# A minibinder against a CASTOR ACT domain-containing protein

The target was a CASTOR ACT domain-containing protein from Sutterellaceae, or possibly one domain of it. Its site consisted mainly of a helix and the following strand near the C-terminus.

Target sequence: MTNALKIETFPYYFAIAKIRNPASINWKSPFVFVGKTDDELSLVALESEGPSDAYPVDRGYRMMRVAGTLDMSLTGILARISKVLADEEIPIFAVSTYNTDYILVKSHTFRNAIQALSRAGYLVSNEIS

Starting minibinder, 81 residues: MKVKIRYLEDDILSAYFEDSEEPAASGFFEGDKLRLYILKEDENGEPKVYDFTIEVKDGKMSEEELQKKILEPLLKVAKKQ

Co-folded model of the target and the binder:
Amino acid sequence: MTNALKIETFPYYFAIAKIRNPASINWKSPFVFVGKTDDELSLVALESEGPSDAYPVDRGYRMMRVAGTLDMSLTGILARISKVLADEEIPIFAVSTYNTDYILVKSHTFRNAIQALSRAGYLVSNEIS
Amino acid sequence: MKVKIRYLEDDILSAYFEDSEEPAASGFFEGDKLRLYILKEDENGEPKVYDFTIEVKDGKMSEEELQKKILEPLLKVAKKQ
Repeated sequence: MTNALKIETFPYYFAIAKIRNPASINWKSPFVFVGKTDDELSLVALESEGPSDAYPVDRGYRMMRVAGTLDMSLTGILARISKVLADEEIPIFAVSTYNTDYILVKSHTFRNAIQALSRAGYLVSNEIS
Repeated sequence: MKVKIRYLEDDILSAYFEDSEEPAASGFFEGDKLRLYILKEDENGEPKVYDFTIEVKDGKMSEEELQKKILEPLLKVAKKQ
């Protein structure tokens, strides 16, 4: 068993959007990230599942996930990944969940992102079997 | 020993030893070459990355030929101390 962190990838495109009506969120989707603040209702979802009331919408994202469940003592993991990608001047959108971190990048930067992470010692694979 | 290949993109692959669910290498196609980053833990359990480039005859190599060409550097790294 390697101690190397593994990065999972997905063959899907994602969108990041503001929405008005939480009832339009498709909770049956395997990927729904919601940020509700005093200023916005934000949604990260499969590009094909974006609700019609979304505006603005930023499309063309690819997603990576840190494999496994992160121990609370490993909170620096997102910072390290962000540094690798920042050194390649790749903008990211990051979402942390209870289990792990998710990183989204524009599709045209995806290959460069995966290559940079591979060079830095991350094992990369798709999650779809 | 055999290698499994899974494609992340048309030009990015992960390589696995046949009976493993964990990838052993990531590969990036560059024309008639495949750039491989192969990972092995050092004696302290820290990952070490080995960088190989192999000839792949851009679009003319069978899956079996590709698997054999990837297996060689994988085995070479597996034998390192």

All structures and binding effects described here were predicted by computation, and none was measured. Each mutation was made in the incumbent, the best binder so far, and judged against it.

## The target's helix and neighbouring strand

The first mutant changed F to W at position 28, in binder strand 3, and predicted binding was much weaker. F28 had rested against R111, I114, Q115 and S118 of the target helix. With tryptophan, no reliable binding arrangement emerged, perhaps because the larger ring system did not fit there.

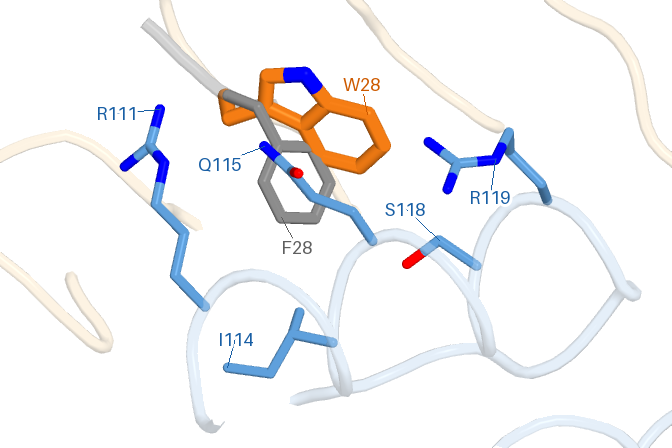
F to W at position 28 near target R111, I114, Q115 and S118, with the old side chain gray, the new one orange and target residues blue. Throughout, dashed lines are the polar contacts of just the one model drawn; the text goes by what most predictions agree on, which may be fewer bonds.

L to K at position 8, in strand 1, was predicted to destabilize the complex greatly. Leucine had covered target V124, S125 and N126, whereas the mutant could not be placed with confidence. Burying a charge against that strand was probably costly.

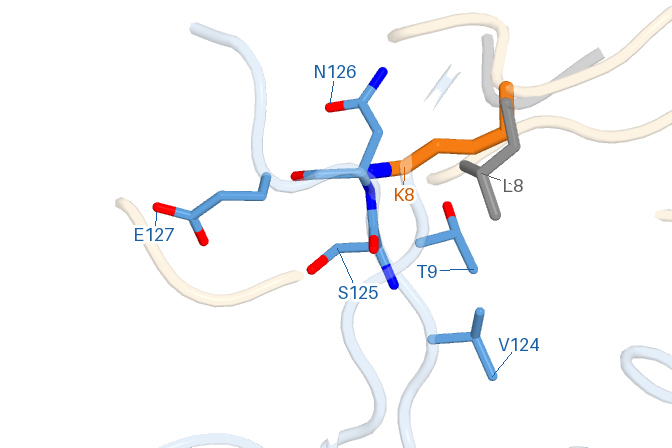
L to K at position 8, overlaid on the earlier design's pose, near target V124, S125 and N126.

Changing I to V at position 12, in strand 2, gave a much poorer predicted binder. I12 had touched target R111, whose long side chain offers a nonpolar stem. Removing one carbon left the binding mode uncertain, suggesting that isoleucine's reach mattered.

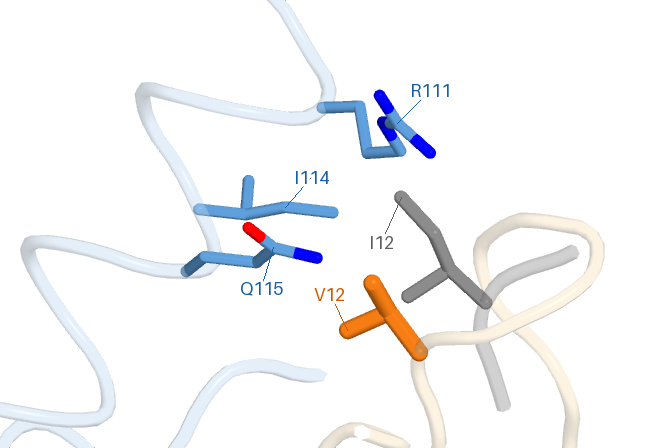
I to V at position 12 beside target R111, I114 and Q115.

## The target's chain ends and helix exit

With G to L at position 45, in strand 5, predicted binding was weaker. Glycine had grazed target N3, while leucine leaned on target T2. Elsewhere, binder P23 gained contact with target L123, but binder S26 lost its hydrogen bond to target S118, which may have outweighed the added packing.

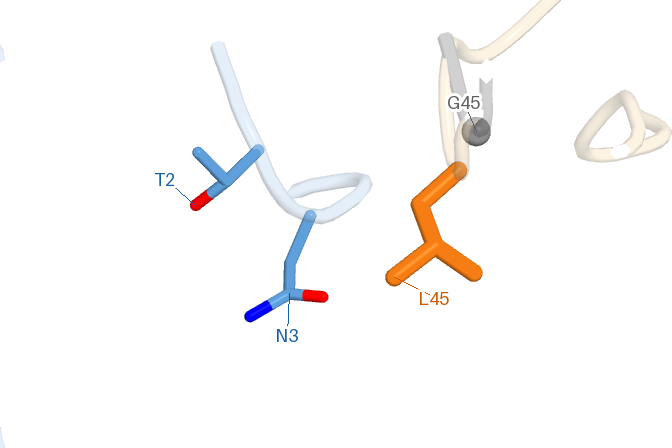
G to L at position 45 with target T2 and N3.

Y to S at position 7, in strand 1, made a poorer predicted binder. The backbone of Y7 had hydrogen-bonded to target N126, which serine only brushed, and the bond from binder S26 to target S118 also disappeared. Tyrosine, which favors strands, may have helped position the backbone.

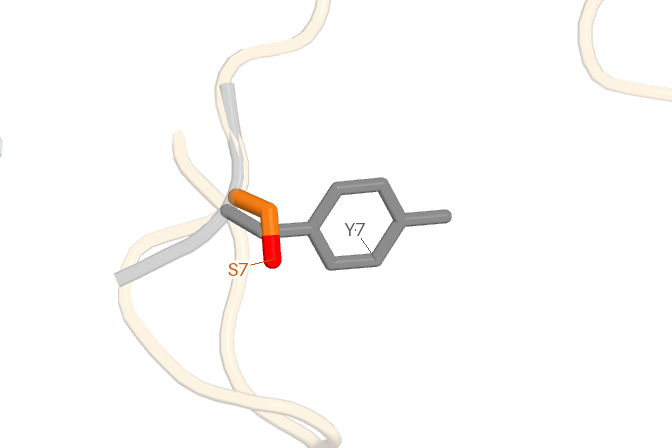
Y to S at position 7, with no target residue close enough to draw.

V to Y at position 49, in strand 5, weakened predicted binding sharply. Valine had only skimmed target S118, R119 and G121, yet the mutant had no dependable placement. There may have been too little room for an aromatic ring.

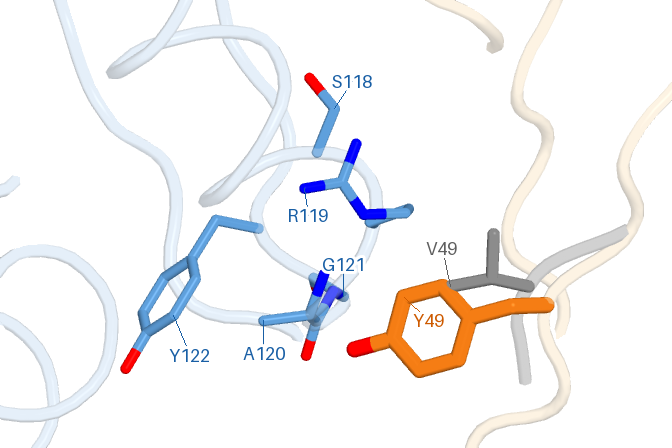
V to Y at position 49, overlaid on the earlier design's pose, near target S118, R119 and G121.

## The middle of the binder's sheet and its flanking loops

F to L at position 28 produced a far poorer predicted binder. Leucine still met target R111 and Q115 but lost I114 and S118, and the binder shifted. Hydrophobicity alone apparently could not replace a flat ring spanning the helix.

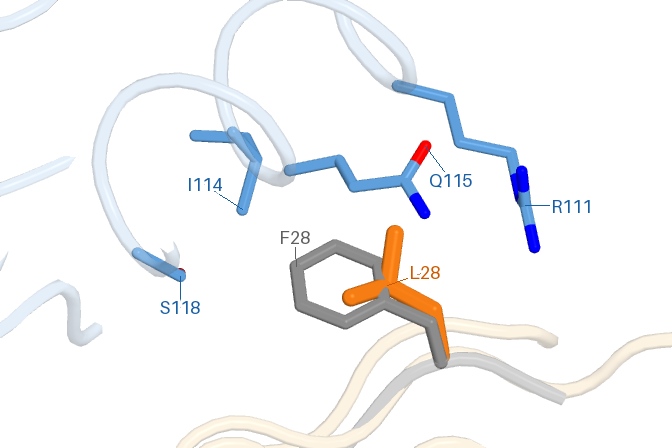
F to L at position 28 with target R111, I114, Q115 and S118.

After L to M at position 8, predicted binding was much weaker. Leucine's packing against target V124, S125 and N126 gave way to an uncertain complex. Since methionine is uncharged, charge could not be the whole explanation at this position, and shape probably counted too.

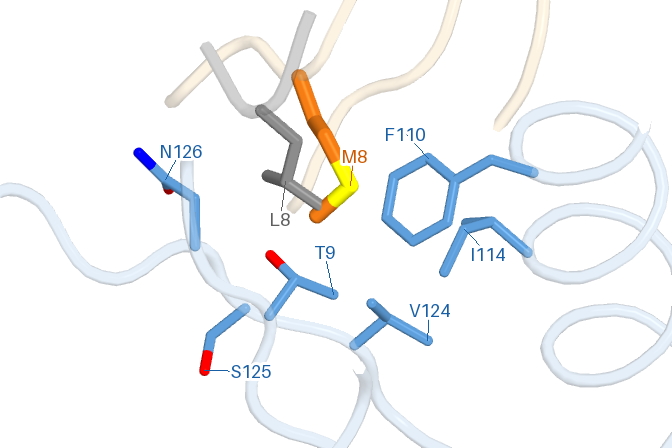
L to M at position 8 near target F110, I114, V124, S125 and N126.

L to T at position 8 was predicted to destabilize the complex severely. No convincing arrangement replaced leucine's contacts with the target strand. Threonine is shorter and more polar, and together the three substitutions suggested a preference for leucine's particular nonpolar shape.

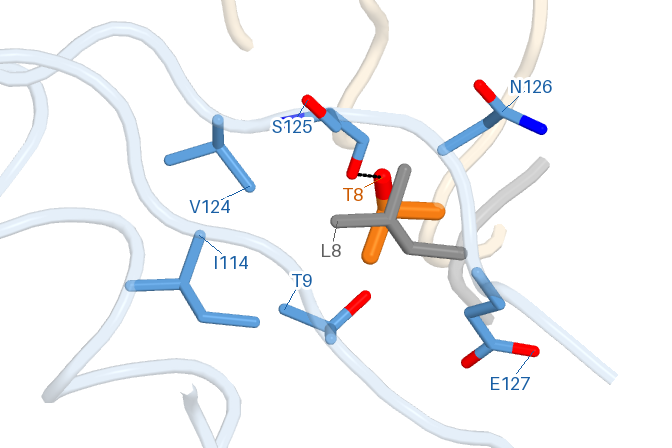
L to T at position 8 near target V124, S125 and N126.

E to I at position 22, in a loop, weakened predicted binding. Glutamate had formed a salt bridge with target K6, while isoleucine made only glancing contact with target L123, probably too little to repay the lost charge pair.

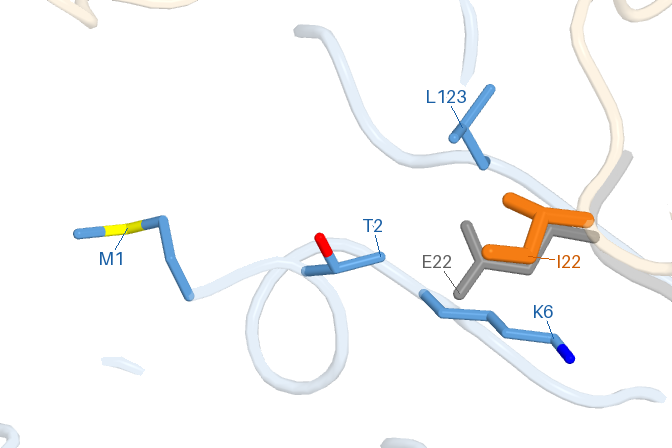
E to I at position 22 with target K6 and L123.

Y to D at position 37, in strand 4, gave a much poorer predicted binder. Tyrosine had lain across target Q115, S118 and R119 and hydrogen-bonded to Q115. The mutant's placement was unreliable, plausibly because a short, charged aspartate could not cover that helical surface.

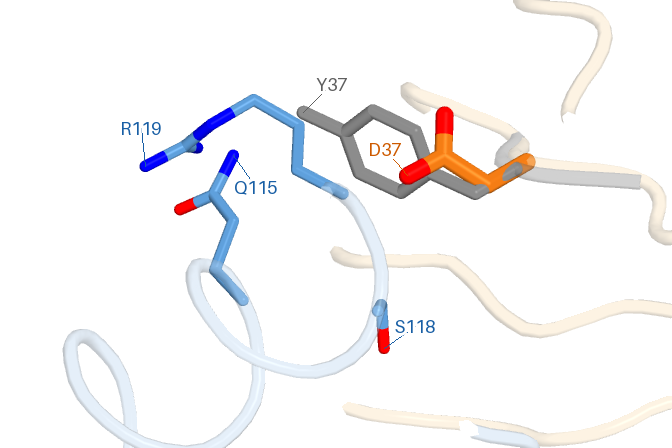
Y to D at position 37, overlaid on the earlier design's pose, near target Q115, S118 and R119.

D to G at position 11, in a loop, was predicted to destabilize the complex. The salt bridge to target R111 vanished, though glycine's backbone hydrogen-bonded to that residue. Binder D10 gained a salt bridge to target R62 and a backbone hydrogen bond to target R111, binder E9 traded target F110 for P11, and binder S26 lost its bond to target S118. The new contacts apparently did not cover the losses, and the starting design remained the incumbent.

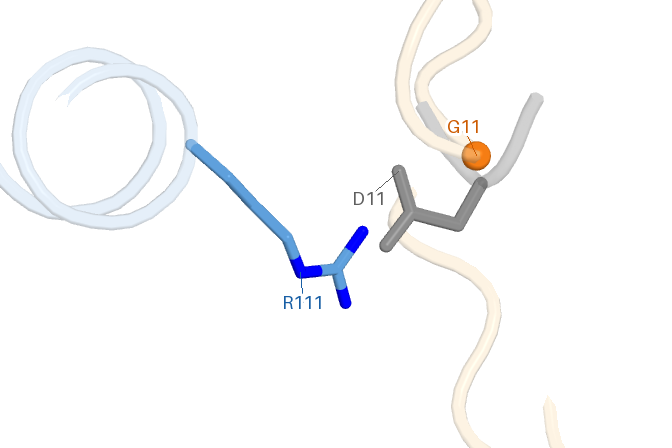
D to G at position 11 beside target R111.

## Along the target's last strand and termini

R to Q at position 6, in strand 1, made predicted binding stronger. Arginine had hardly reached target N126, whereas glutamine settled against it and hydrogen-bonded to its backbone. A shorter, neutral amide seemed well suited to the exposed main chain. This mutant became the incumbent.

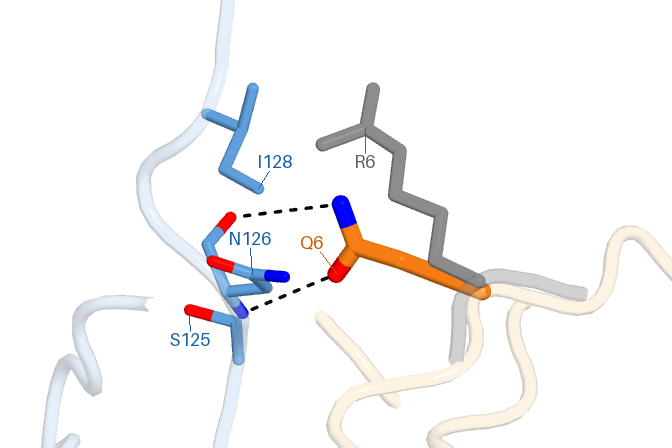
R to Q at position 6 with target S125, N126 and I128.

L to V at position 39, in strand 4, was predicted to stabilize the complex. In the incumbent, leucine had touched target A4, G121 and L123. Valine kept the latter two, and binder D11 gained packing against target R111. The smaller, strand-favoring residue may have let the sheet sit better, and it was carried forward with Q6.

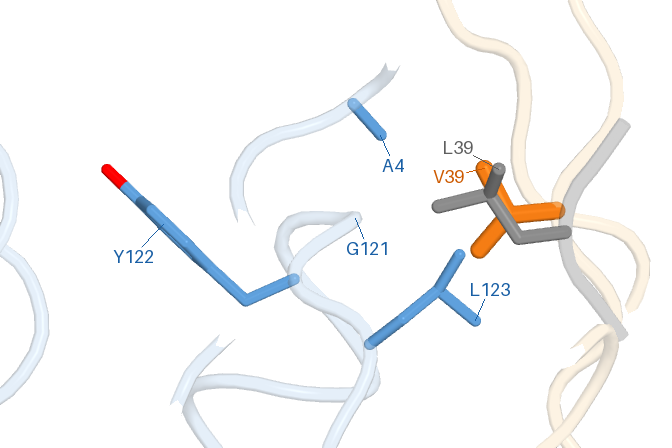
L to V at position 39 near target A4, G121 and L123.

E to P at position 41, in strand 4, left predicted binding about the same. Glutamate had touched target T2 and N3 and hydrogen-bonded to the N3 backbone. Proline made no lasting contact, and binder D11 lost its packing against target R111. These contacts may have contributed little, though their loss did not explain the tie. The incumbent kept E41.

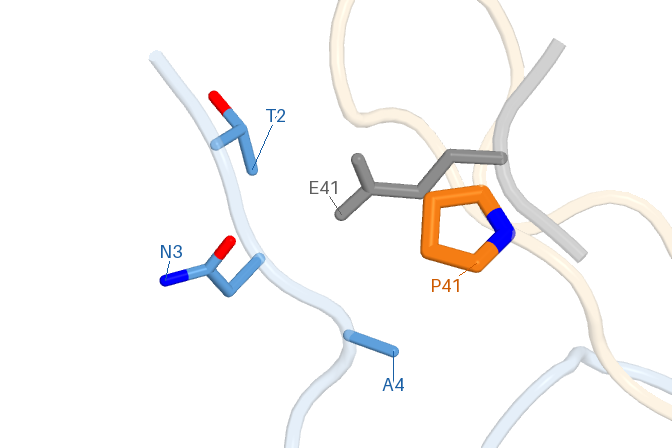
E to P at position 41 with target T2, N3 and A4.

## Binder strands 3 and 1

With F to T at position 28, predicted binding was far weaker. Of the ring's four partners on the target helix, threonine retained only Q115, to which it also hydrogen-bonded. Binder I12 gained target F110 and I114, and binder S26 switched its hydrogen bond from target S118 to the V124 backbone. Binder D11 lost a backbone bond to target R111, and binder P23 left target L123. The rearrangement apparently could not replace the ring, so F28 stayed.

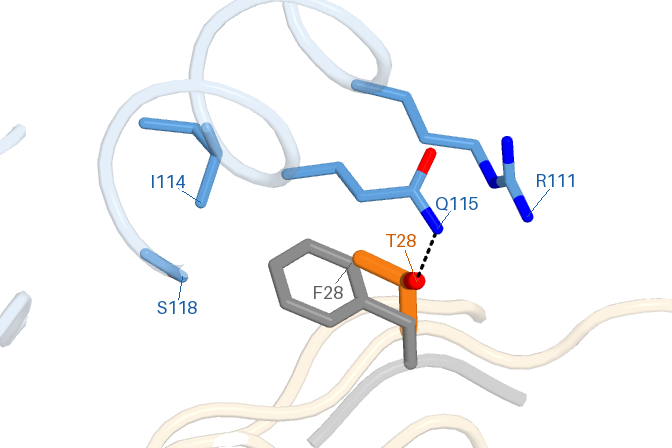
F to T at position 28 with target R111, I114, Q115 and S118.

S to N at position 26, in strand 3, yielded a better predicted binder. Asparagine preserved serine's hydrogen bond to target S118, added one to the backbone of target V124, and rested against that valine. Binder Q6 also gained contact with target S129. The longer amide, both donor and acceptor, seemed able to bridge helix and strand, and it joined the incumbent.

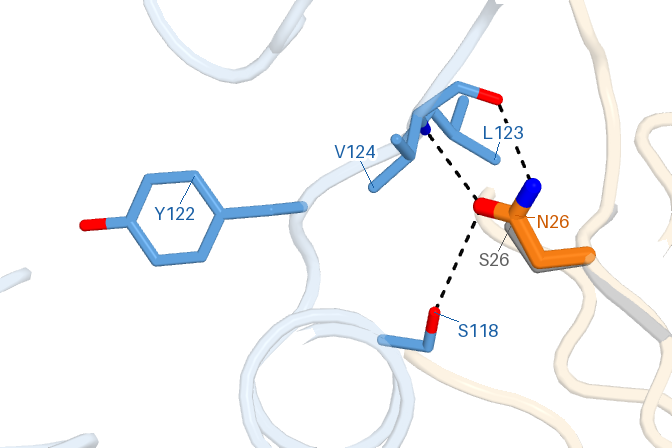
S to N at position 26 near target S118, L123 and V124.

E to D at position 9, in strand 1, made no clear difference to predicted binding. Both acids formed a salt bridge with target R62 and touched target F110, which binder I12 now also reached. Either length appeared adequate, and the incumbent retained E9.

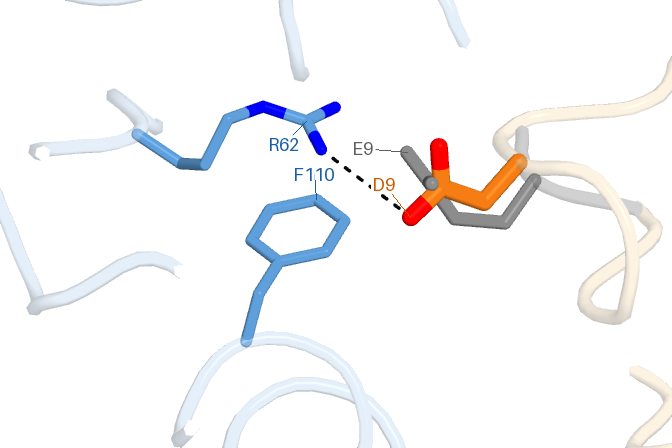
E to D at position 9 with target R62 and F110.

## The whole interface

The best design combined R to Q at position 6, L to V at position 39 and S to N at position 26. Its predicted binding was much stronger than that of the starting design, and its interface was modelled with confidence.

Final sequence: MKVKIQYLEDDILSAYFEDSEEPAANGFFEGDKLRLYIVKEDENGEPKVYDFTIEVKDGKMSEEELQKKILEPLLKVAKKQ

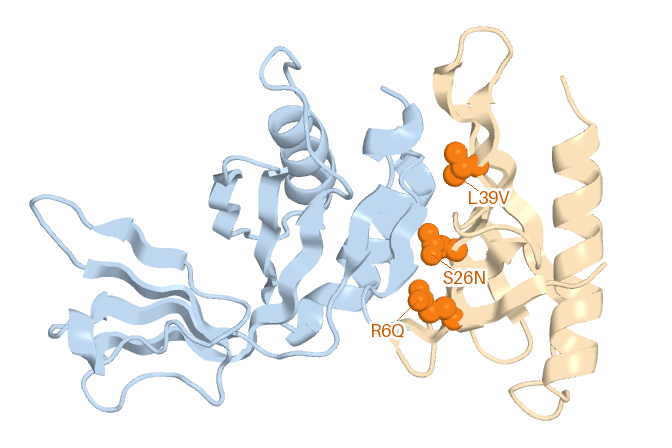
The final complex, with the target pale blue, the binder pale orange and the side chains changed from the start as orange spheres.

The predictions favored a binder with closely fitted packing residues: F28 and Y37 across the target helix, I12 against target R111, and L8 along the target strand. Larger or smaller replacements for F28, every tested substitute for L8, valine at 12, aspartate at 37 and tyrosine at 49 all greatly weakened predicted binding.

Around that core, they favored amides at binder positions 6 and 26 that reached the target's backbone, a compact valine at 39, and acids at 9, 11 and 22, which in the starting design paired with target R62, R111 and K6. They tolerated aspartate at 9 and proline at 41, but argued against removing the acids at 11 and 22, shrinking Y7 to serine or enlarging G45 to leucine.